# Mutating a nanobody against a bacterial DNA methyltransferase

The surface covered by the nanobody comprised short strands, neighbouring loops and part of a helix on a bacterial DNA methyltransferase, with the binder approaching mainly through CDR2 and CDR3. All structures were modelled, and effects on binding were computed from them rather than measured.

Target sequence: MTKLYNLKRQKQTRRRLRRDRTKAEAILWSRLRNRQLGYKFRRQYGIGKYVVDFCCPSVKLVVELDGGIHNSPEQAIKDRRRQKFLEDLGLRVKRYLNKDVASNLDDVLKDLFKVCKDLSVGEE

Starting nanobody: EVQLVESGGGLVQAGGFLRLSCELRGSTFSDYTDAWFRQAPGKEREFVAGMGEMGLYAEFVKGRFTISRDNAKSTVYLQMSSLKPEDTAIYFCARSKRDGFFAEPETFDYWGRGTQVTVSS

Predicted complex (target, then binder):
Amino acid sequence: MTKLYNLKRQKQTRRRLRRDRTKAEAILWSRLRNRQLGYKFRRQYGIGKYVVDFCCPSVKLVVELDGGIHNSPEQAIKDRRRQKFLEDLGLRVKRYLNKDVASNLDDVLKDLFKVCKDLSVGEE
Amino acid sequence: EVQLVESGGGLVQAGGFLRLSCELRGSTFSDYTDAWFRQAPGKEREFVAGMGEMGLYAEFVKGRFTISRDNAKSTVYLQMSSLKPEDTAIYFCARSKRDGFFAEPETFDYWGRGTQVTVSS
Repeated sequence: MTKLYNLKRQKQTRRRLRRDRTKAEAILWSRLRNRQLGYKFRRQYGIGKYVVDFCCPSVKLVVELDGGIHNSPEQAIKDRRRQKFLEDLGLRVKRYLNKDVASNLDDVLKDLFKVCKDLSVGEE
Repeated sequence: EVQLVESGGGLVQAGGFLRLSCELRGSTFSDYTDAWFRQAPGKEREFVAGMGEMGLYAEFVKGRFTISRDNAKSTVYLQMSSLKPEDTAIYFCARSKRDGFFAEPETFDYWGRGTQVTVSS
């Protein structure tokens, strides 16, 4: 029997993870917007039936923020299906952990810039 | 009033080339996603290629088709090469007003009447 107390704890955990994701999105967007890395990014961008966190259309890059090791097996399957769909359209998908955006932002930005640069050379 | 008019279809031998054209009358904003879909007899309409802020292609295209857009002529093109009998279908031009890139027929707001492409073996 699932107790109401256990459901409440699960709901509180989901709310905190959602807040962490929203905060990480705002942090990363504050450094991506206005071509700050030299590339135009879009936020909350629709591709097929999905809405991706960020997209750089000029290099066909999708950026997704991820909660990390706390993902369930069911969510991992959904994430693989989503990624395959995007990749089948010719998009590169790069994932960063919410905690890395919050705590290691400069490293995330360096990696993201390198990915964009590498994709630009390959696309040219 | 938005109207999409396709042309350029026809009969071609396998391995051949065609260029489909879609004139978009009544609206010329480049922010929209313009796409080509196709429908073979007895099958559902399927995404072929789309152009918004980037060009994206269905996996089965495998580099054989190129979508392009000429905003001055309000025209979207699909350059088709290495055509196969399996490419035989009615090809439809479509436009979505939604922000983003969409590949599901339900997300497109305007449709042309289609142009027949037949690839003989």

Residues were numbered sequentially along each chain. Every mutation was in the nanobody, and each mutant was built on and compared with the incumbent, the best design so far.

## 1. Y57H/G100F/F101W

In CDR2, Tyr57 grazed the target's helical Asp88 and Leu89. In CDR3, Gly100 lay loosely against target Tyr45 and Gly46, while Phe101 formed backbone hydrogen bonds with target Gly46, Ile47 and Gly48.

Predicted affinity decreased, and the mutant could not be placed reliably. Larger rings at adjacent positions may have crowded the backbone pairing, although no mutation was isolated.

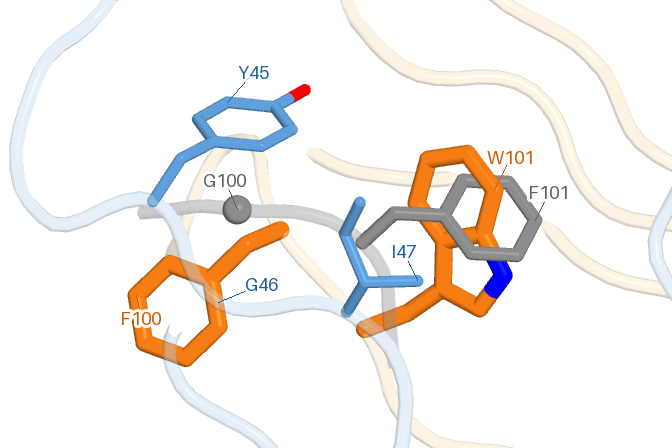
F101W and G100F, overlaid on the earlier design's pose near target Tyr45, Gly46 and Ile47, with old side chains gray, new ones orange and target residues blue. Only one of the repeated predictions is pictured each time, with dashes for its possible hydrogen bonds; the text goes by what most predictions agree on, which may be fewer bonds.

## 2. L56K/Y57F/F101S

Leu56 in CDR2 rested against target Lys60, Leu89 and Leu91. It was changed along with the lightly engaged Tyr57 and the backbone-paired Phe101.

The combination was predicted to be very harmful, and its binding mode was uncertain. Lysine plausibly suited neither the target's leucines nor its positive Lys60, and serine removed a large hydrophobic side chain from CDR3.

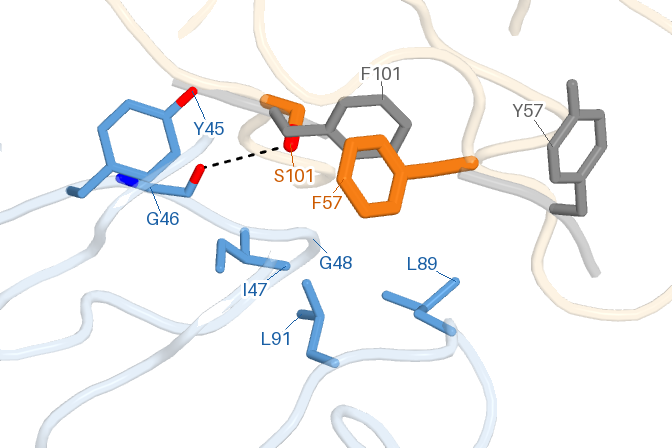
F101S and Y57F with target Tyr45 to Gly48, Leu89 and Leu91.

## 3. E53I/F101Y

Glu53 in CDR2 formed a salt bridge with target Arg42, hydrogen-bonded to Tyr45 and touched Pro57. Phe101 paired with the target's backbone from Gly46 to Gly48.

This pair lowered predicted affinity and gave no dependable pose. Isoleucine can supply neither a charge nor a side-chain hydrogen bond, a likely cost, though the hydroxyl added at 101 may also have mattered.

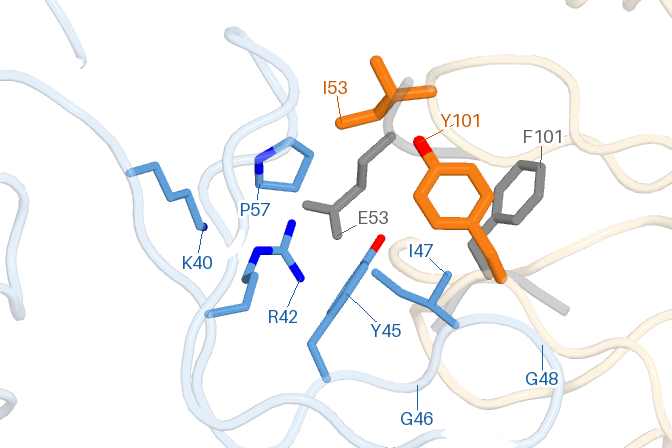
F101Y and E53I among target residues including Arg42, Tyr45 and Gly46.

## 4. E53Q/G100M

Glu53, the partner of target Arg42, was replaced together with Gly100, which skimmed target Tyr45 and Gly46.

The mutations were predicted to be harmful, with the orientation left unresolved. Glutamine keeps glutamate's shape and can hydrogen-bond, so the missing charge may have been important. Methionine's bulk at 100 was another possible cause.

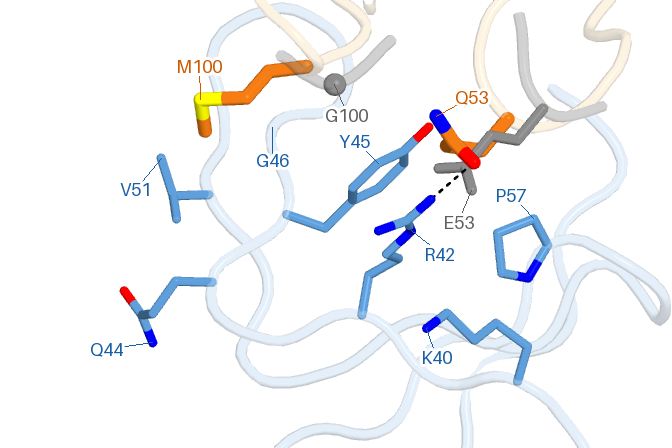
E53Q and G100M beside target residues including Lys40, Arg42, Tyr45 and Gly46.

## 5. E53Y/G55I/F102M

Besides the salt-bridging Glu53, this mutant altered Gly55 in CDR2, whose backbone hydrogen-bonded to target Lys60, and Phe102 in CDR3, which brushed target Gly46 and Gly48.

Predicted affinity fell, and no trustworthy complex emerged. Loss of the acid facing target Arg42 again offered an explanation, but it could not be separated from the other changes.

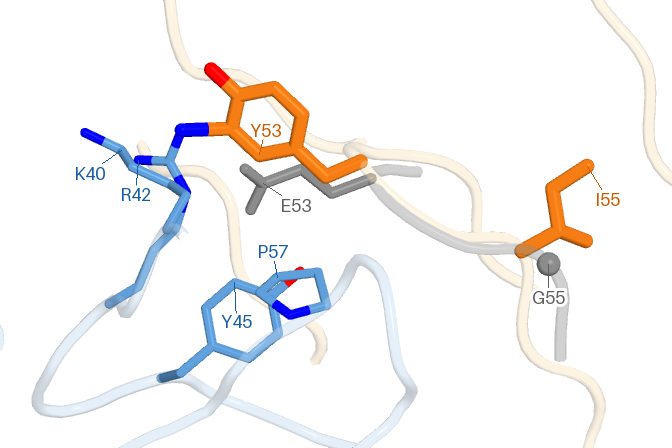
E53Y and G55I with target Lys40, Arg42, Tyr45 and Pro57.

## 6. A103L

Ala103 in CDR3 made only marginal contact with Gly48 in a target loop.

Leucine was predicted to be very helpful, and the mutant became the incumbent. Leu103 nestled against target Gly48, Phe85 and Leu89, while the binder's Glu59 gained contact with target Asp88. The longer side chain probably buried hydrophobic surface beyond alanine's reach.

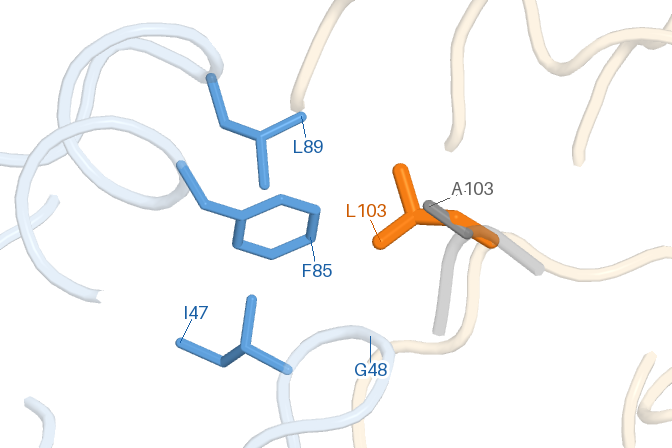
A103L with target Ile47, Gly48, Phe85 and Leu89.

## 7. Y57R/F101L

In the incumbent, Tyr57 lightly touched target Lys60, Asp88 and Leu89, and Phe101 made backbone hydrogen bonds with target Gly46 and Gly48.

Predicted affinity decreased sharply. Leu101 kept those bonds and met target Ile47, while Arg57 only grazed target Leu89. The pose shifted: despite some new contacts elsewhere, the binder's Glu53 lost target Tyr45 and Pro57, and its Met54 lost target Lys60. One or both aromatic residues may have helped to seat the loops.

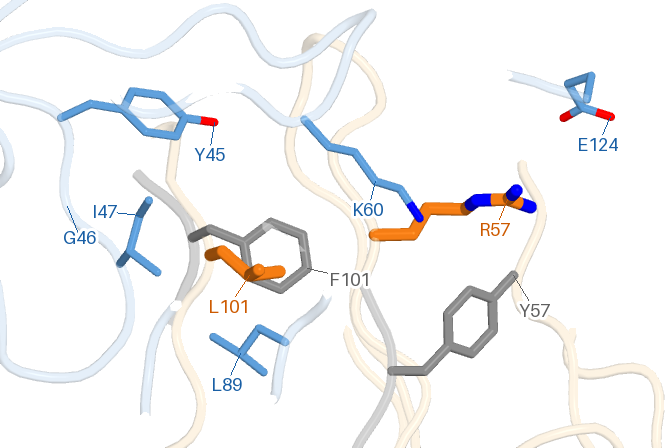
F101L and Y57R with target residues including Gly46, Ile47, Lys60 and Leu89.

## 8. F29L/E59L

Phe29 in CDR1 had no persistent contact with the target, whereas Glu59 in CDR2 lay against target Asp88.

An increase in predicted affinity made this mutant the incumbent. Leu29 remained off the interface, and Leu59 still touched target Asp88. Removing a negative charge beside an aspartate may have relieved repulsion, although an indirect effect of F29L was not excluded.

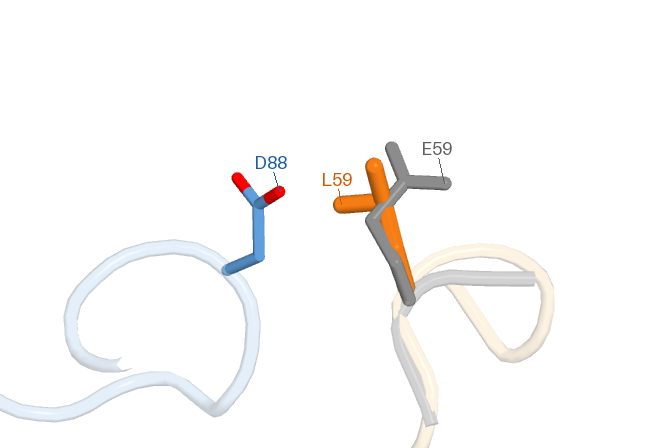
E59L beside target Asp88.

## 9. D99T/G100L/F101L

These mutations replaced consecutive CDR3 residues. Asp99 formed a salt bridge with target Arg42, Gly100 sat lightly on target Tyr45 and Gly46, and Phe101 paired with the target backbone.

The set was predicted to be strongly harmful, and the model did not settle on a credible pose. Threonine removed an acidic partner of target Arg42, and the leucines may have disturbed the adjoining strand pairing.

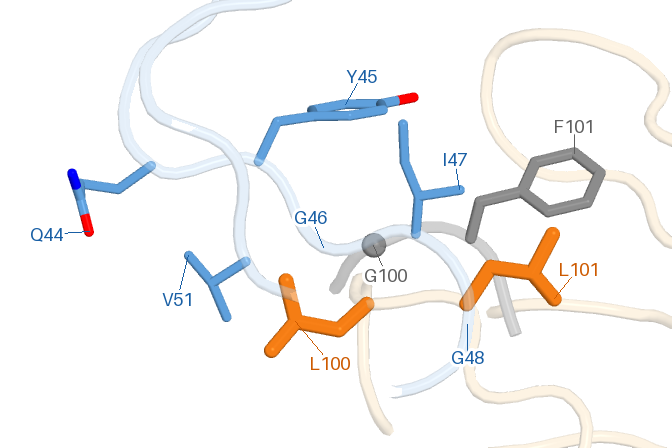
F101L and G100L along target Gln44 to Gly48 and Val51.

## 10. G55K/G100N/E104Q

Gly55 bonded to target Lys60 through its backbone, Gly100 was in weak contact with target Tyr45 and Gly46, and Glu104 in CDR3 had no stable partner.

Predicted affinity increased, and all three mutations passed into the new incumbent. Lys55 retained the backbone bond, Asn100 settled against target Gly46, and Gln104 reached target Lys49. The binder's Asp99 added a backbone hydrogen bond to target Arg42, and its Phe101 and Phe102 fitted against target Tyr45 and Gly46, respectively, although its Met54 lost target Lys60. A closer CDR3 fit probably explained the gain, which could not be assigned to one mutation.

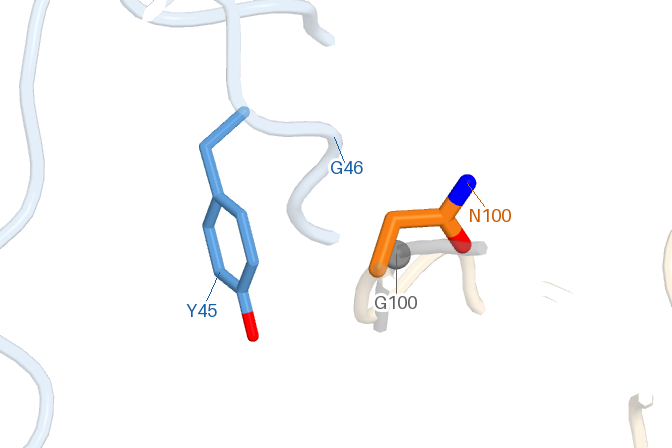
G100N next to target Tyr45 and Gly46.

## 11. L103S

Leu103 now formed a backbone hydrogen bond with target Gly48 and lay against both that residue and target Leu89.

Serine was predicted to be harmful. It kept the backbone bond but lost the packing. The binder's Asn100 gained contact with target Tyr45, while hydrogen bonds from its Glu53 to Tyr45 and its Asp99 to target Arg42 disappeared. Together with A103L, this suggested that position 103 needed hydrophobic reach.

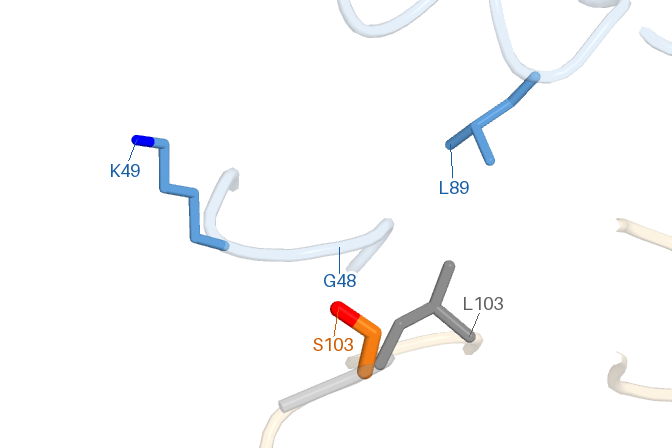
L103S with target Gly48, Lys49 and Leu89.

## 12. M54V/N100M

Met54 in CDR2 occupied a hydrophobic patch formed by target Ile47, Pro57 and Leu91, and Asn100 adjoined target Gly46.

A large decrease in predicted affinity followed, with no reliable placement. Valine may have been too short to span the patch, and methionine at 100 had already appeared in the disfavored mutant 4.

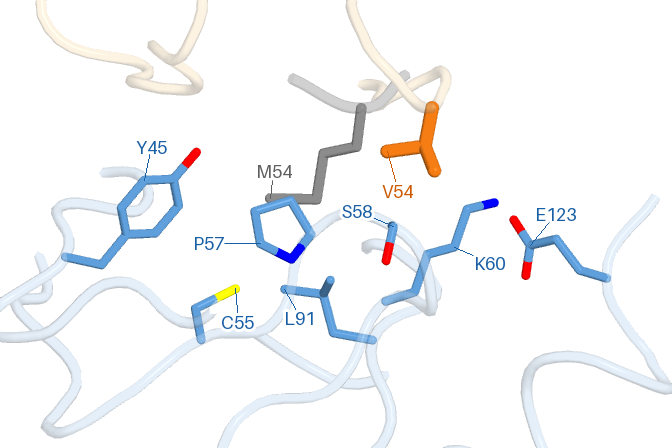
M54V near target residues including Pro57, Lys60 and Leu91.

## 13. S30G/G52F

Neither Ser30 in CDR1 nor Gly52 in CDR2 touched the target consistently.

The mutations were predicted to be harmless but brought no clear benefit, so the incumbent was retained. Gly30 made no lasting contact, Phe52 leaned on target Tyr45, and the binder's Met54 regained target Lys60. Why the added contacts did not help was unclear.

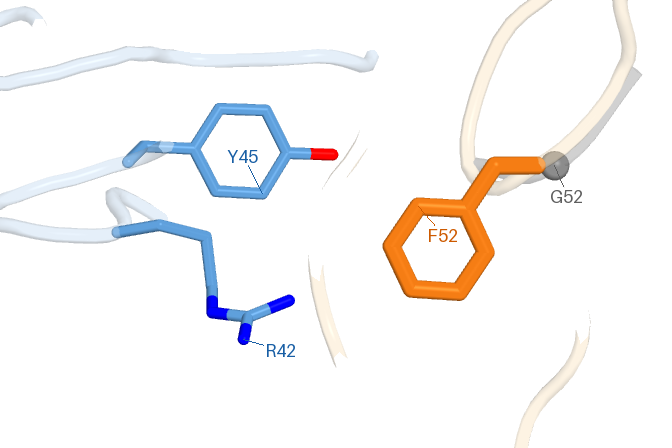
G52F with target Arg42 and Tyr45.

## 14. L56S/Y57F/Q104L

Leu56 sat against target Leu89 and Leu91, Tyr57 skirted target Asp88 and Leu89, and Gln104 contacted target Lys49.

Predicted affinity dropped steeply, and the pose became uncertain. As in mutant 2, a polar residue at 56 probably forfeited hydrophobic contact. Both mutants also carried Y57F, however, and Q104L may have contributed here.

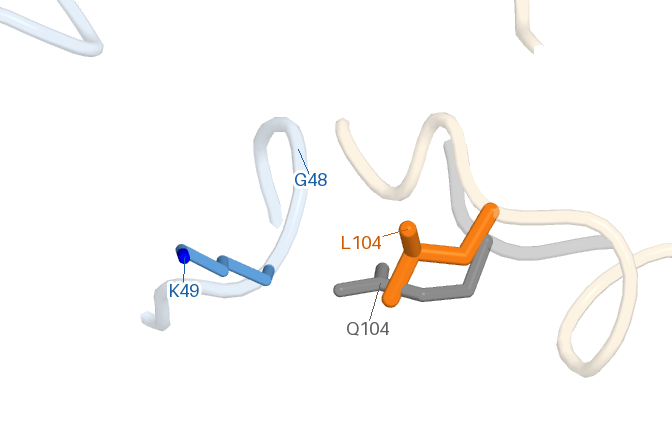
Q104L, overlaid on the earlier design's pose, with target Gly48 and Lys49.

## 15. K55L/F102L/L103V

Lys55 made the backbone bond to target Lys60, Phe102 covered target Gly46 and Val51, and Leu103 engaged target Gly48 and Leu89.

These changes were predicted to be very harmful. The backbone bonds at 55 and 103 survived, but Leu102 lost target Val51 and Val103 lost target Leu89. The binder's Glu53 also gave up a salt bridge with target Lys40, while its Met54 gained target Tyr45 and Lys60. The smaller CDR3 side chains probably fell short of their hydrophobic partners.

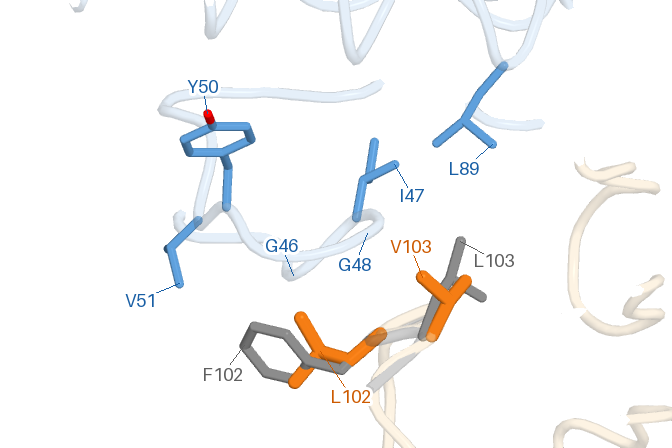
F102L and L103V with target residues including Gly46, Gly48, Val51 and Leu89.

## What the predictions favored

Mutant 10 was the best design overall, carrying F29L/G55K/E59L/G100N/A103L/E104Q. Its interface was modelled with confidence, and its predicted affinity far exceeded that of the starting nanobody.

Final nanobody: EVQLVESGGGLVQAGGFLRLSCELRGSTLSDYTDAWFRQAPGKEREFVAGMGEMKLYALFVKGRFTISRDNAKSTVYLQMSSLKPEDTAIYFCARSKRDNFFLQPETFDYWGRGTQVTVSS

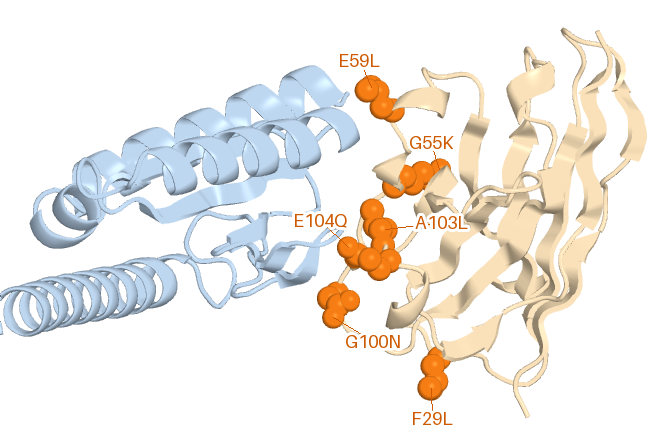
The whole final complex, with the target pale blue, the binder pale orange and side chains that differ from the start as orange spheres.

The predictions favored acidic binder residues facing the target's basic loop: Glu53 against Lys40 and Arg42, and Asp99 against Arg42. They also favored long hydrophobic side chains, with the binder's Met54 and Leu56 covering target Ile47, Pro57, Leu89 and Leu91. The best-supported preference, tested by single mutations, was for leucine at 103, reaching target Leu89.

In CDR3, the backbone at 101 and 103 paired with target Gly46 and Gly48, while Phe101 and Phe102 covered target Tyr45 and Val51. Neutral amides at 100 and 104, leucine at 59 beside target Asp88, and lysine at 55 belonged to helpful combinations.

On evidence drawn mostly from combined mutations, the predictions argued against removing the acids at 53 or 99, replacing Tyr57 or Phe101, placing bulky hydrophobic residues at 100, making 56 polar, or shortening the side chains at 54, 102 or 103.